# A helical minibinder against a cystatin domain

The target is a cystatin domain-containing protein from Protostomia.

Target sequence: MSAIGGTGAMKEATDEIQMICKSVKDAVESKLNKTFSEFQATSFKSQVVAGVNYFIKVHVGAGEHLHLRVYKPLPGQGELSLHSVQEGKTGADEIMFF

Starting binder: QEDFEGLTPEELDYEHKRLSREFGRLARRLVRLLRRRGYTELADIAEEVYEDYREKLRRKFENGEATHADAAVKQNNLDNYQDLYDAVEAQ

On the binder's helix 2, Ile45 and Val49 pack against the target's strands, Glu48 forms a salt bridge with target Lys11, and Asp52 hydrogen-bonds to the backbone of target Ala9. On helix 3, Asn77 bonds to the backbone of target Gly6 and Asn80 rests on target Val49, while Tyr81, Leu84 and Val88 cover a greasy patch around target Val48 and Leu74.

Every structure and effect on binding here comes from computation, not experiment. Replacements are always in the binder, and each mutant is compared with the incumbent, the best design so far.

## Along helix 3

Problem: Does Asn80 to Leu make binding tighter or looser?

Solution: Much looser, by prediction. Leucine leaves target Val49 for target Gln47. It is close to asparagine in size, which suggests that the amide's shape or polarity matters here.

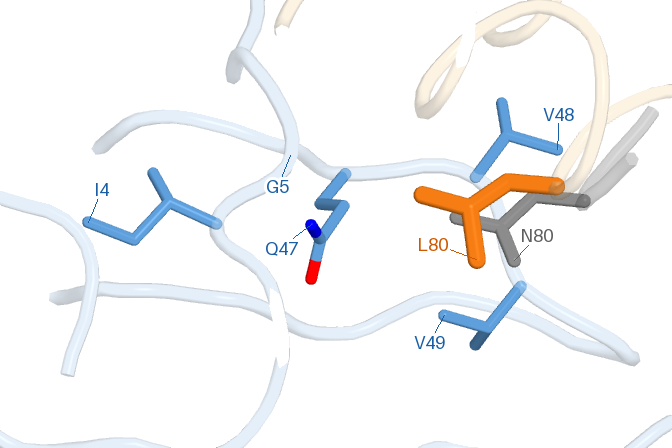
Asn80 to Leu near target Gln47, Val48 and Val49, with the old side chain gray, the new one orange and the target blue. Here and below, any dashes link polar atoms that lie close in one sampled model; the description keeps to bonds found in a majority of the models.

Problem: Does Ala72 to Leu gain or lose affinity?

Solution: Neither, as computed. Neither residue holds steady contact with the target, so the extra bulk probably goes unused. The starting design stays.

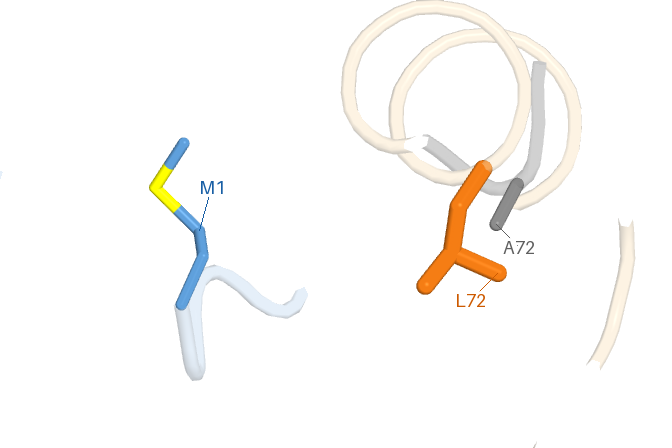
Ala72 to Leu, with target Met1.

Problem: Would Ala87 to Trp hurt binding?

Solution: Yes, it is predicted to hurt badly. Alanine only grazes target Leu74, while tryptophan packs against it and target Gln77. But binder Asn77 loses its hydrogen bond, and binder Leu84 leaves target Val48 and Ala50. The large ring may lever the helix away.

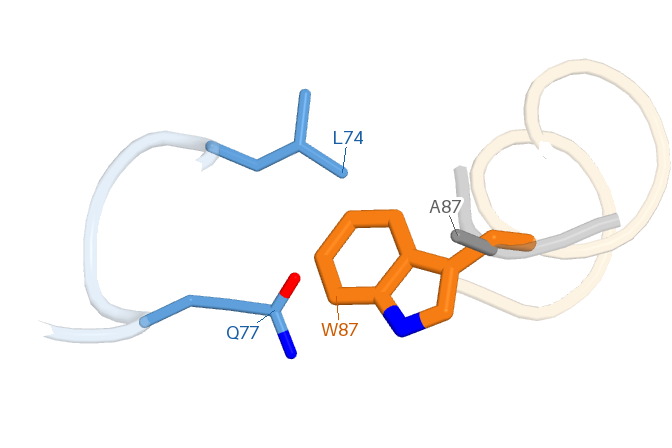
Ala87 to Trp beside target Leu74 and Gln77.

Problem: What do Ala69 to Ser and Asn80 to Ser together do to the interaction?

Solution: They loosen it in the model. Position 69 has no steady contact either way, and Ser80 only brushes target Val48 and Val49. Serine may be too short, though the pairing leaves the cause open.

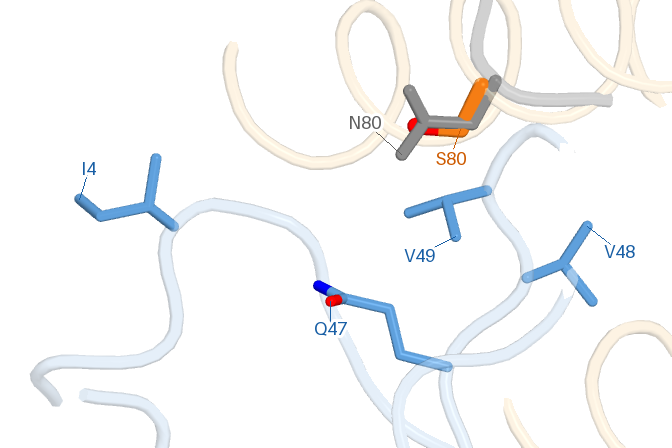
Asn80 to Ser near target Gln47, Val48 and Val49.

## Where helices 2 and 3 meet the target

Problem: Consider Asp52 to Glu with Tyr81 to Gln. Is binding raised, lowered or preserved?

Solution: Predicted binding falls sharply. Glu52 keeps the backbone bond and adds a salt bridge to target Lys11, but stops packing on target Ala9. Gln81 gives up target Val48, and neighboring contacts rearrange. The new charge pair apparently cannot repay the lost packing.

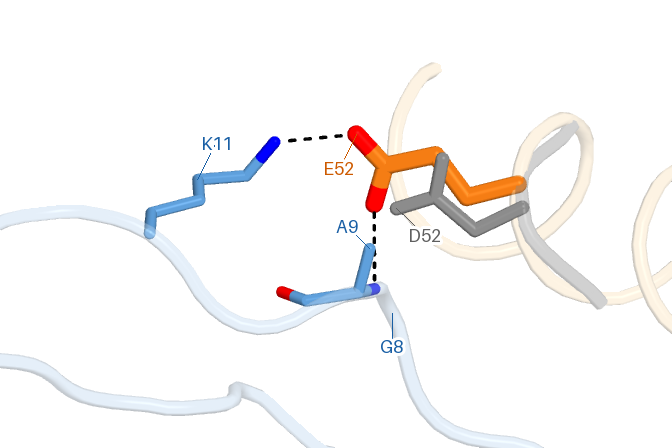
Asp52 to Glu beside target Gly8, Ala9 and Lys11.

Problem: Does Tyr53 to Leu with Ala72 to Ser improve affinity?

Solution: Yes, computed affinity improves, and this mutant becomes the incumbent. Tyrosine had no steady contact, whereas Leu53 settles against target Gly6 and Thr7. Binder Asn80 also gains a hydrogen bond to the backbone of target Val48. Ser72 stays off the target, so leucine's fit against the loop is the likelier cause, though it is not tested alone.

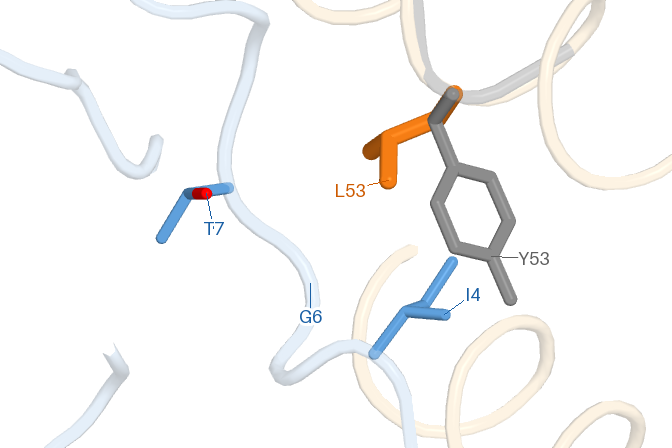
Tyr53 to Leu near target Ile4, Gly6 and Thr7.

Problem: With Tyr81 to Phe, does the binder hold more tightly or more loosely?

Solution: More loosely, the model says. The ring still packs on target Val48, but binder Val49 loses target Gly8, and Leu53 loses target Gly6 and Thr7. The hydroxyl may help position helix 2 indirectly.

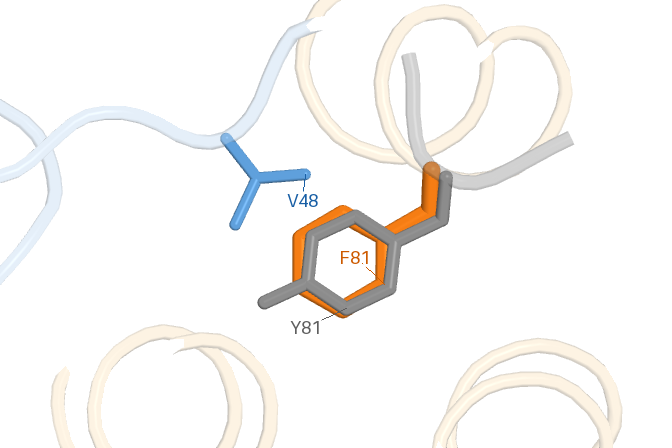
Tyr81 to Phe beside target Val48.

Problem: Is affinity gained or lost through Leu53 to Phe with Asn80 to Glu?

Solution: A large loss is predicted. Phe53 trades target Gly6 and Thr7 for target Ile4. Glu80 still touches target Val49, but the bond to target Val48 disappears; a charged carboxylate cannot donate a hydrogen bond as an amide can. Either replacement could be responsible.

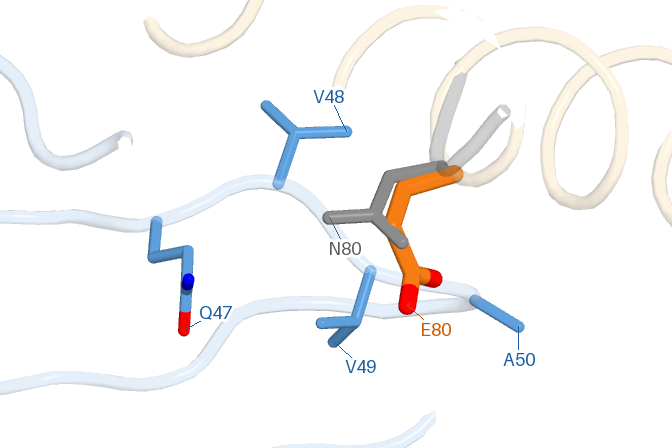
Asn80 to Glu near target Gln47, Val48, Val49 and Ala50.

Problem: Would Tyr81 to Ala harm the binder's grip?

Solution: Yes, it is expected to. Alanine no longer reaches target Val48. Binder Ala46 and Tyr50 pack there instead, while Ile45 and Asn80 lose their contacts. The tyrosine seems to brace its surroundings as well as cover the valine.

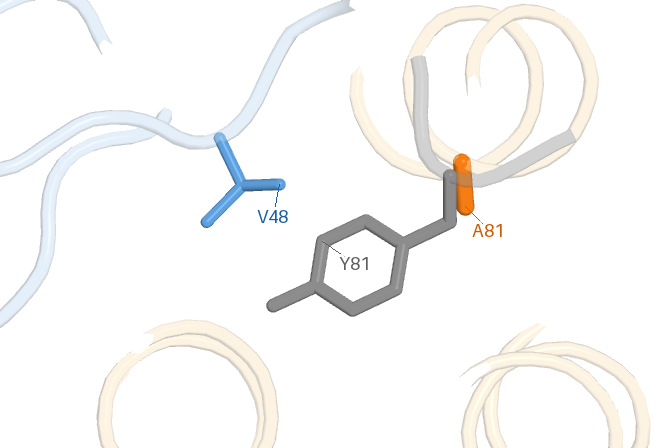
Tyr81 to Ala beside target Val48.

Problem: How does the interaction respond to Ala69 to Val with Tyr81 to Ile?

Solution: It loosens greatly in the prediction. Position 69 loses a faint touch on target Ala3, and Ile81 misses target Val48. The binder shifts, pulling Asn80 off the target and Leu84 off target Leu74. Greasiness alone seems no substitute for tyrosine, although Val69 may share the blame.

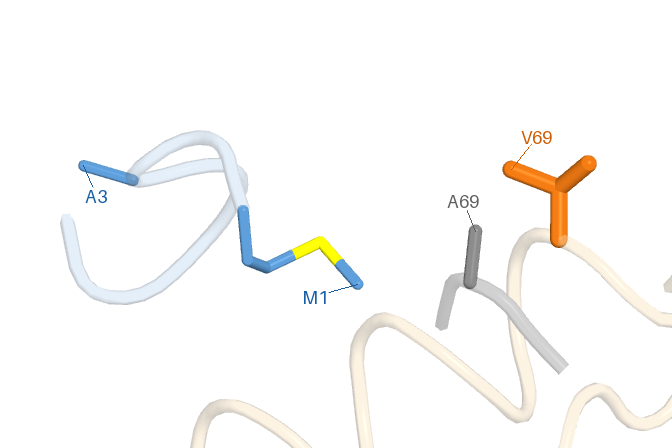
Ala69 to Val, with target Met1 and Ala3.

## The face of helix 2

Problem: Take Ile45 to Trp with Asp52 to Val. Do they raise, lower or preserve binding?

Solution: They lower predicted binding steeply. No reliable arrangement of the complex emerges, so new contacts cannot be read. Tryptophan may crowd the spot where isoleucine met target Val52, and valine's side chain cannot bond to the backbone of target Ala9.

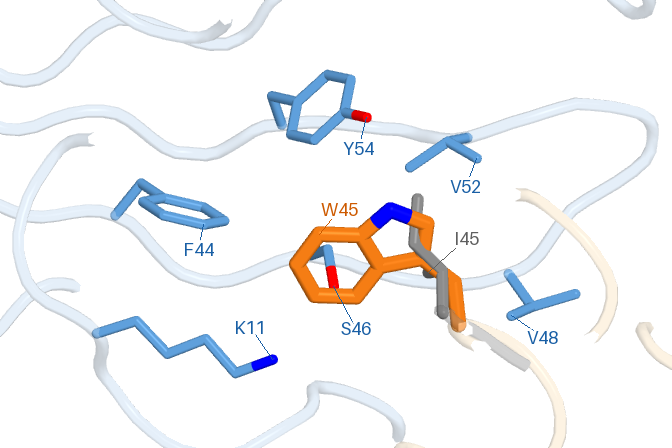
Ile45 to Trp near target Ser46, Val48, Val52 and Tyr54.

Problem: Is affinity improved by Ile45 to Arg with Val49 to Ser?

Solution: No, computed affinity drops heavily, and the binder's placement is again uncertain. The original residues covered target Val52, Gly8, Ser46 and Val48. Charged and polar side chains probably suit this largely greasy surface poorly.

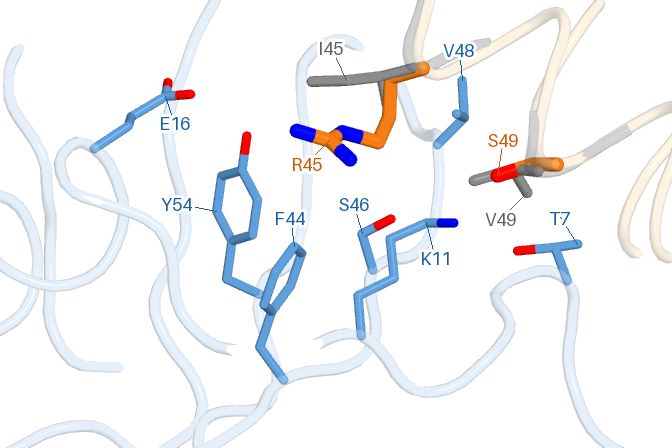
Ile45 to Arg and Val49 to Ser, with target Ser46, Val48 and Tyr54.

Problem: Does Leu57 to Ser give tighter or looser binding?

Solution: Tighter, by prediction, making this the new incumbent. Leucine only skimmed target Ile4, serine makes no steady contact, and binder Asn80 loses its bond to target Val48. These contacts do not explain the gain.

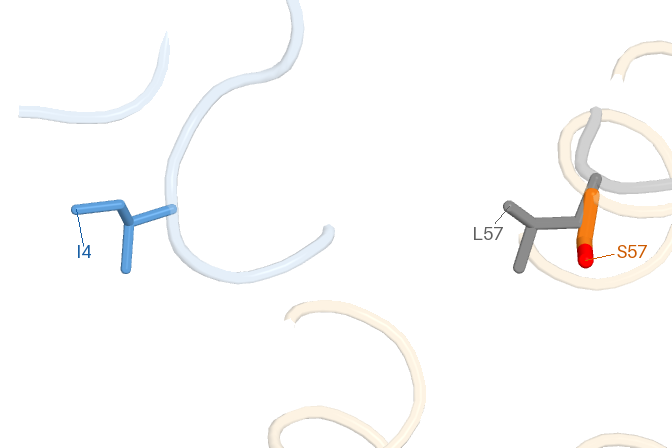
Leu57 to Ser near target Ile4.

## Helix 3 and the target's strands

Problem: Does affinity rise or fall with Asp70 to Phe?

Solution: It falls a long way in the model. Neither side chain steadily touches the target, yet binder Ile45 loses target Val52, binder Val49 loses target Gly8, and Asp52 loses its backbone bond. Asn80 regains its bond to target Val48. The damage appears indirect, perhaps through altered helix packing.

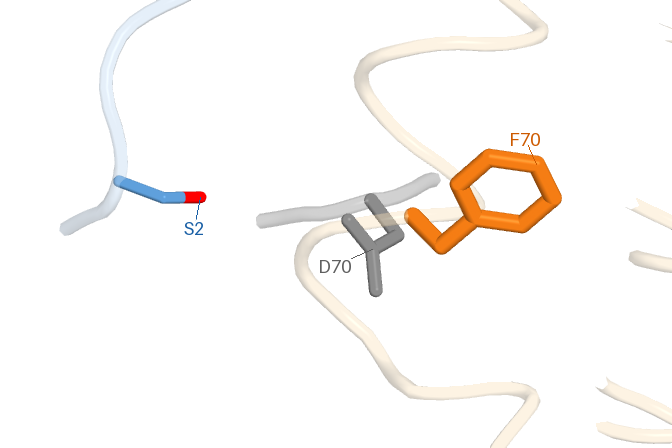
Asp70 to Phe, with target Ser2.

Problem: Would Asn80 to Met hurt binding?

Solution: Yes, it is predicted to. Methionine reaches target Gly5 and Gln47 but abandons target Val49. As with leucine, a greasy side chain finds other partners that seem to be worth less.

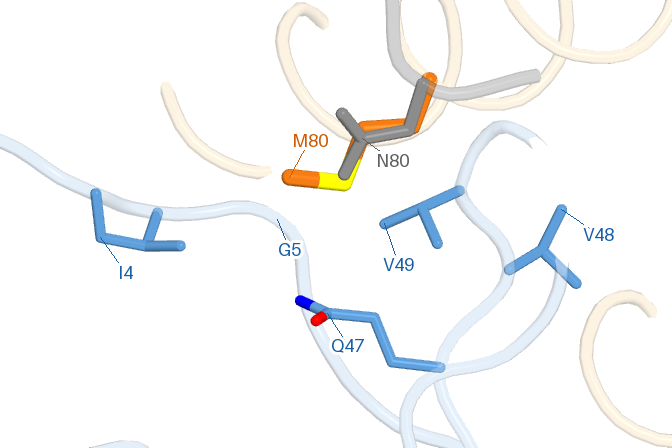
Asn80 to Met near target Gly5, Gln47 and Val49.

Problem: What becomes of the interaction with Ile45 to Thr and Ala46 to Leu?

Solution: It is modelled as much looser. Thr45 leaves target Val52 and merely grazes target Ser46 and Tyr54, while Leu46 presses on target Val48, which alanine hardly touched. Binder Asp52 gains a salt bridge to target Lys11, and Asn80 swaps packing on target Val49 for the bond to target Val48. These additions apparently cannot offset the lost packing, whichever replacement is chiefly responsible.

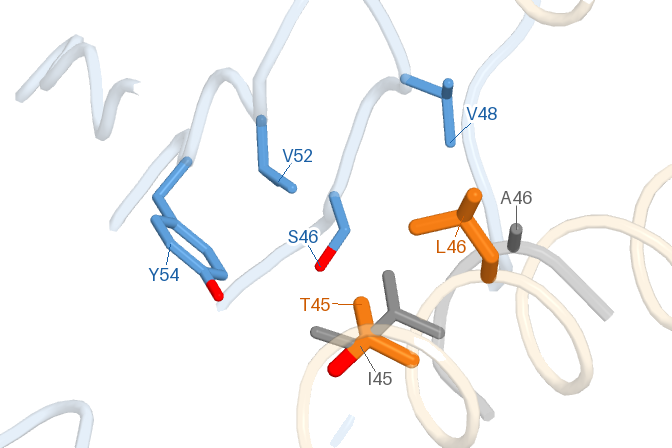
Ile45 to Thr and Ala46 to Leu, with target Ser46, Val48, Val52 and Tyr54.

## What the target wants

The best design carries Tyr53 to Leu, Leu57 to Ser and Ala72 to Ser, and is predicted to bind far better than the start.

Final binder: QEDFEGLTPEELDYEHKRLSREFGRLARRLVRLLRRRGYTELADIAEEVYEDLREKSRRKFENGEATHADASVKQNNLDNYQDLYDAVEAQ

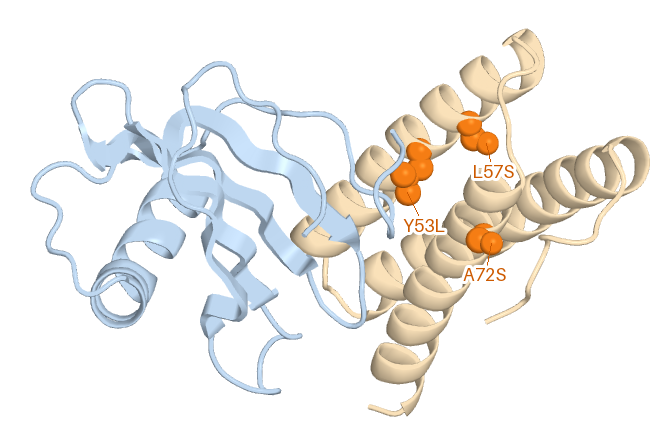
The whole final complex, with the target pale blue, the binder pale orange and the changed side chains as orange spheres.

The predictions favor aliphatic side chains at binder positions 45 and 49 against the target's strands, tyrosine at 81 over target Val48, and asparagine at 80 against target Val49. Binder Leu84 and Val88 complete the greasy surface at target Leu74.

Along the target's glycine-rich loop, the favored design places Leu53 against target Gly6 and uses polar side chains to reach the backbone: Asp52 to target Ala9, Lys56 to target Thr7 and Asn77 to target Gly6. Binder Glu48 keeps its salt bridge with target Lys11. Serine is preferred to leucine at 57, while 72 appears tolerant.

The predictions argue against large rings at 70 and 87, and against replacing Asn80 or Tyr81. Every mutant that alters Ile45 also fares badly, though each carries a second replacement. An extra salt bridge or hydrogen bond is no assurance of better predicted binding when it costs existing packing.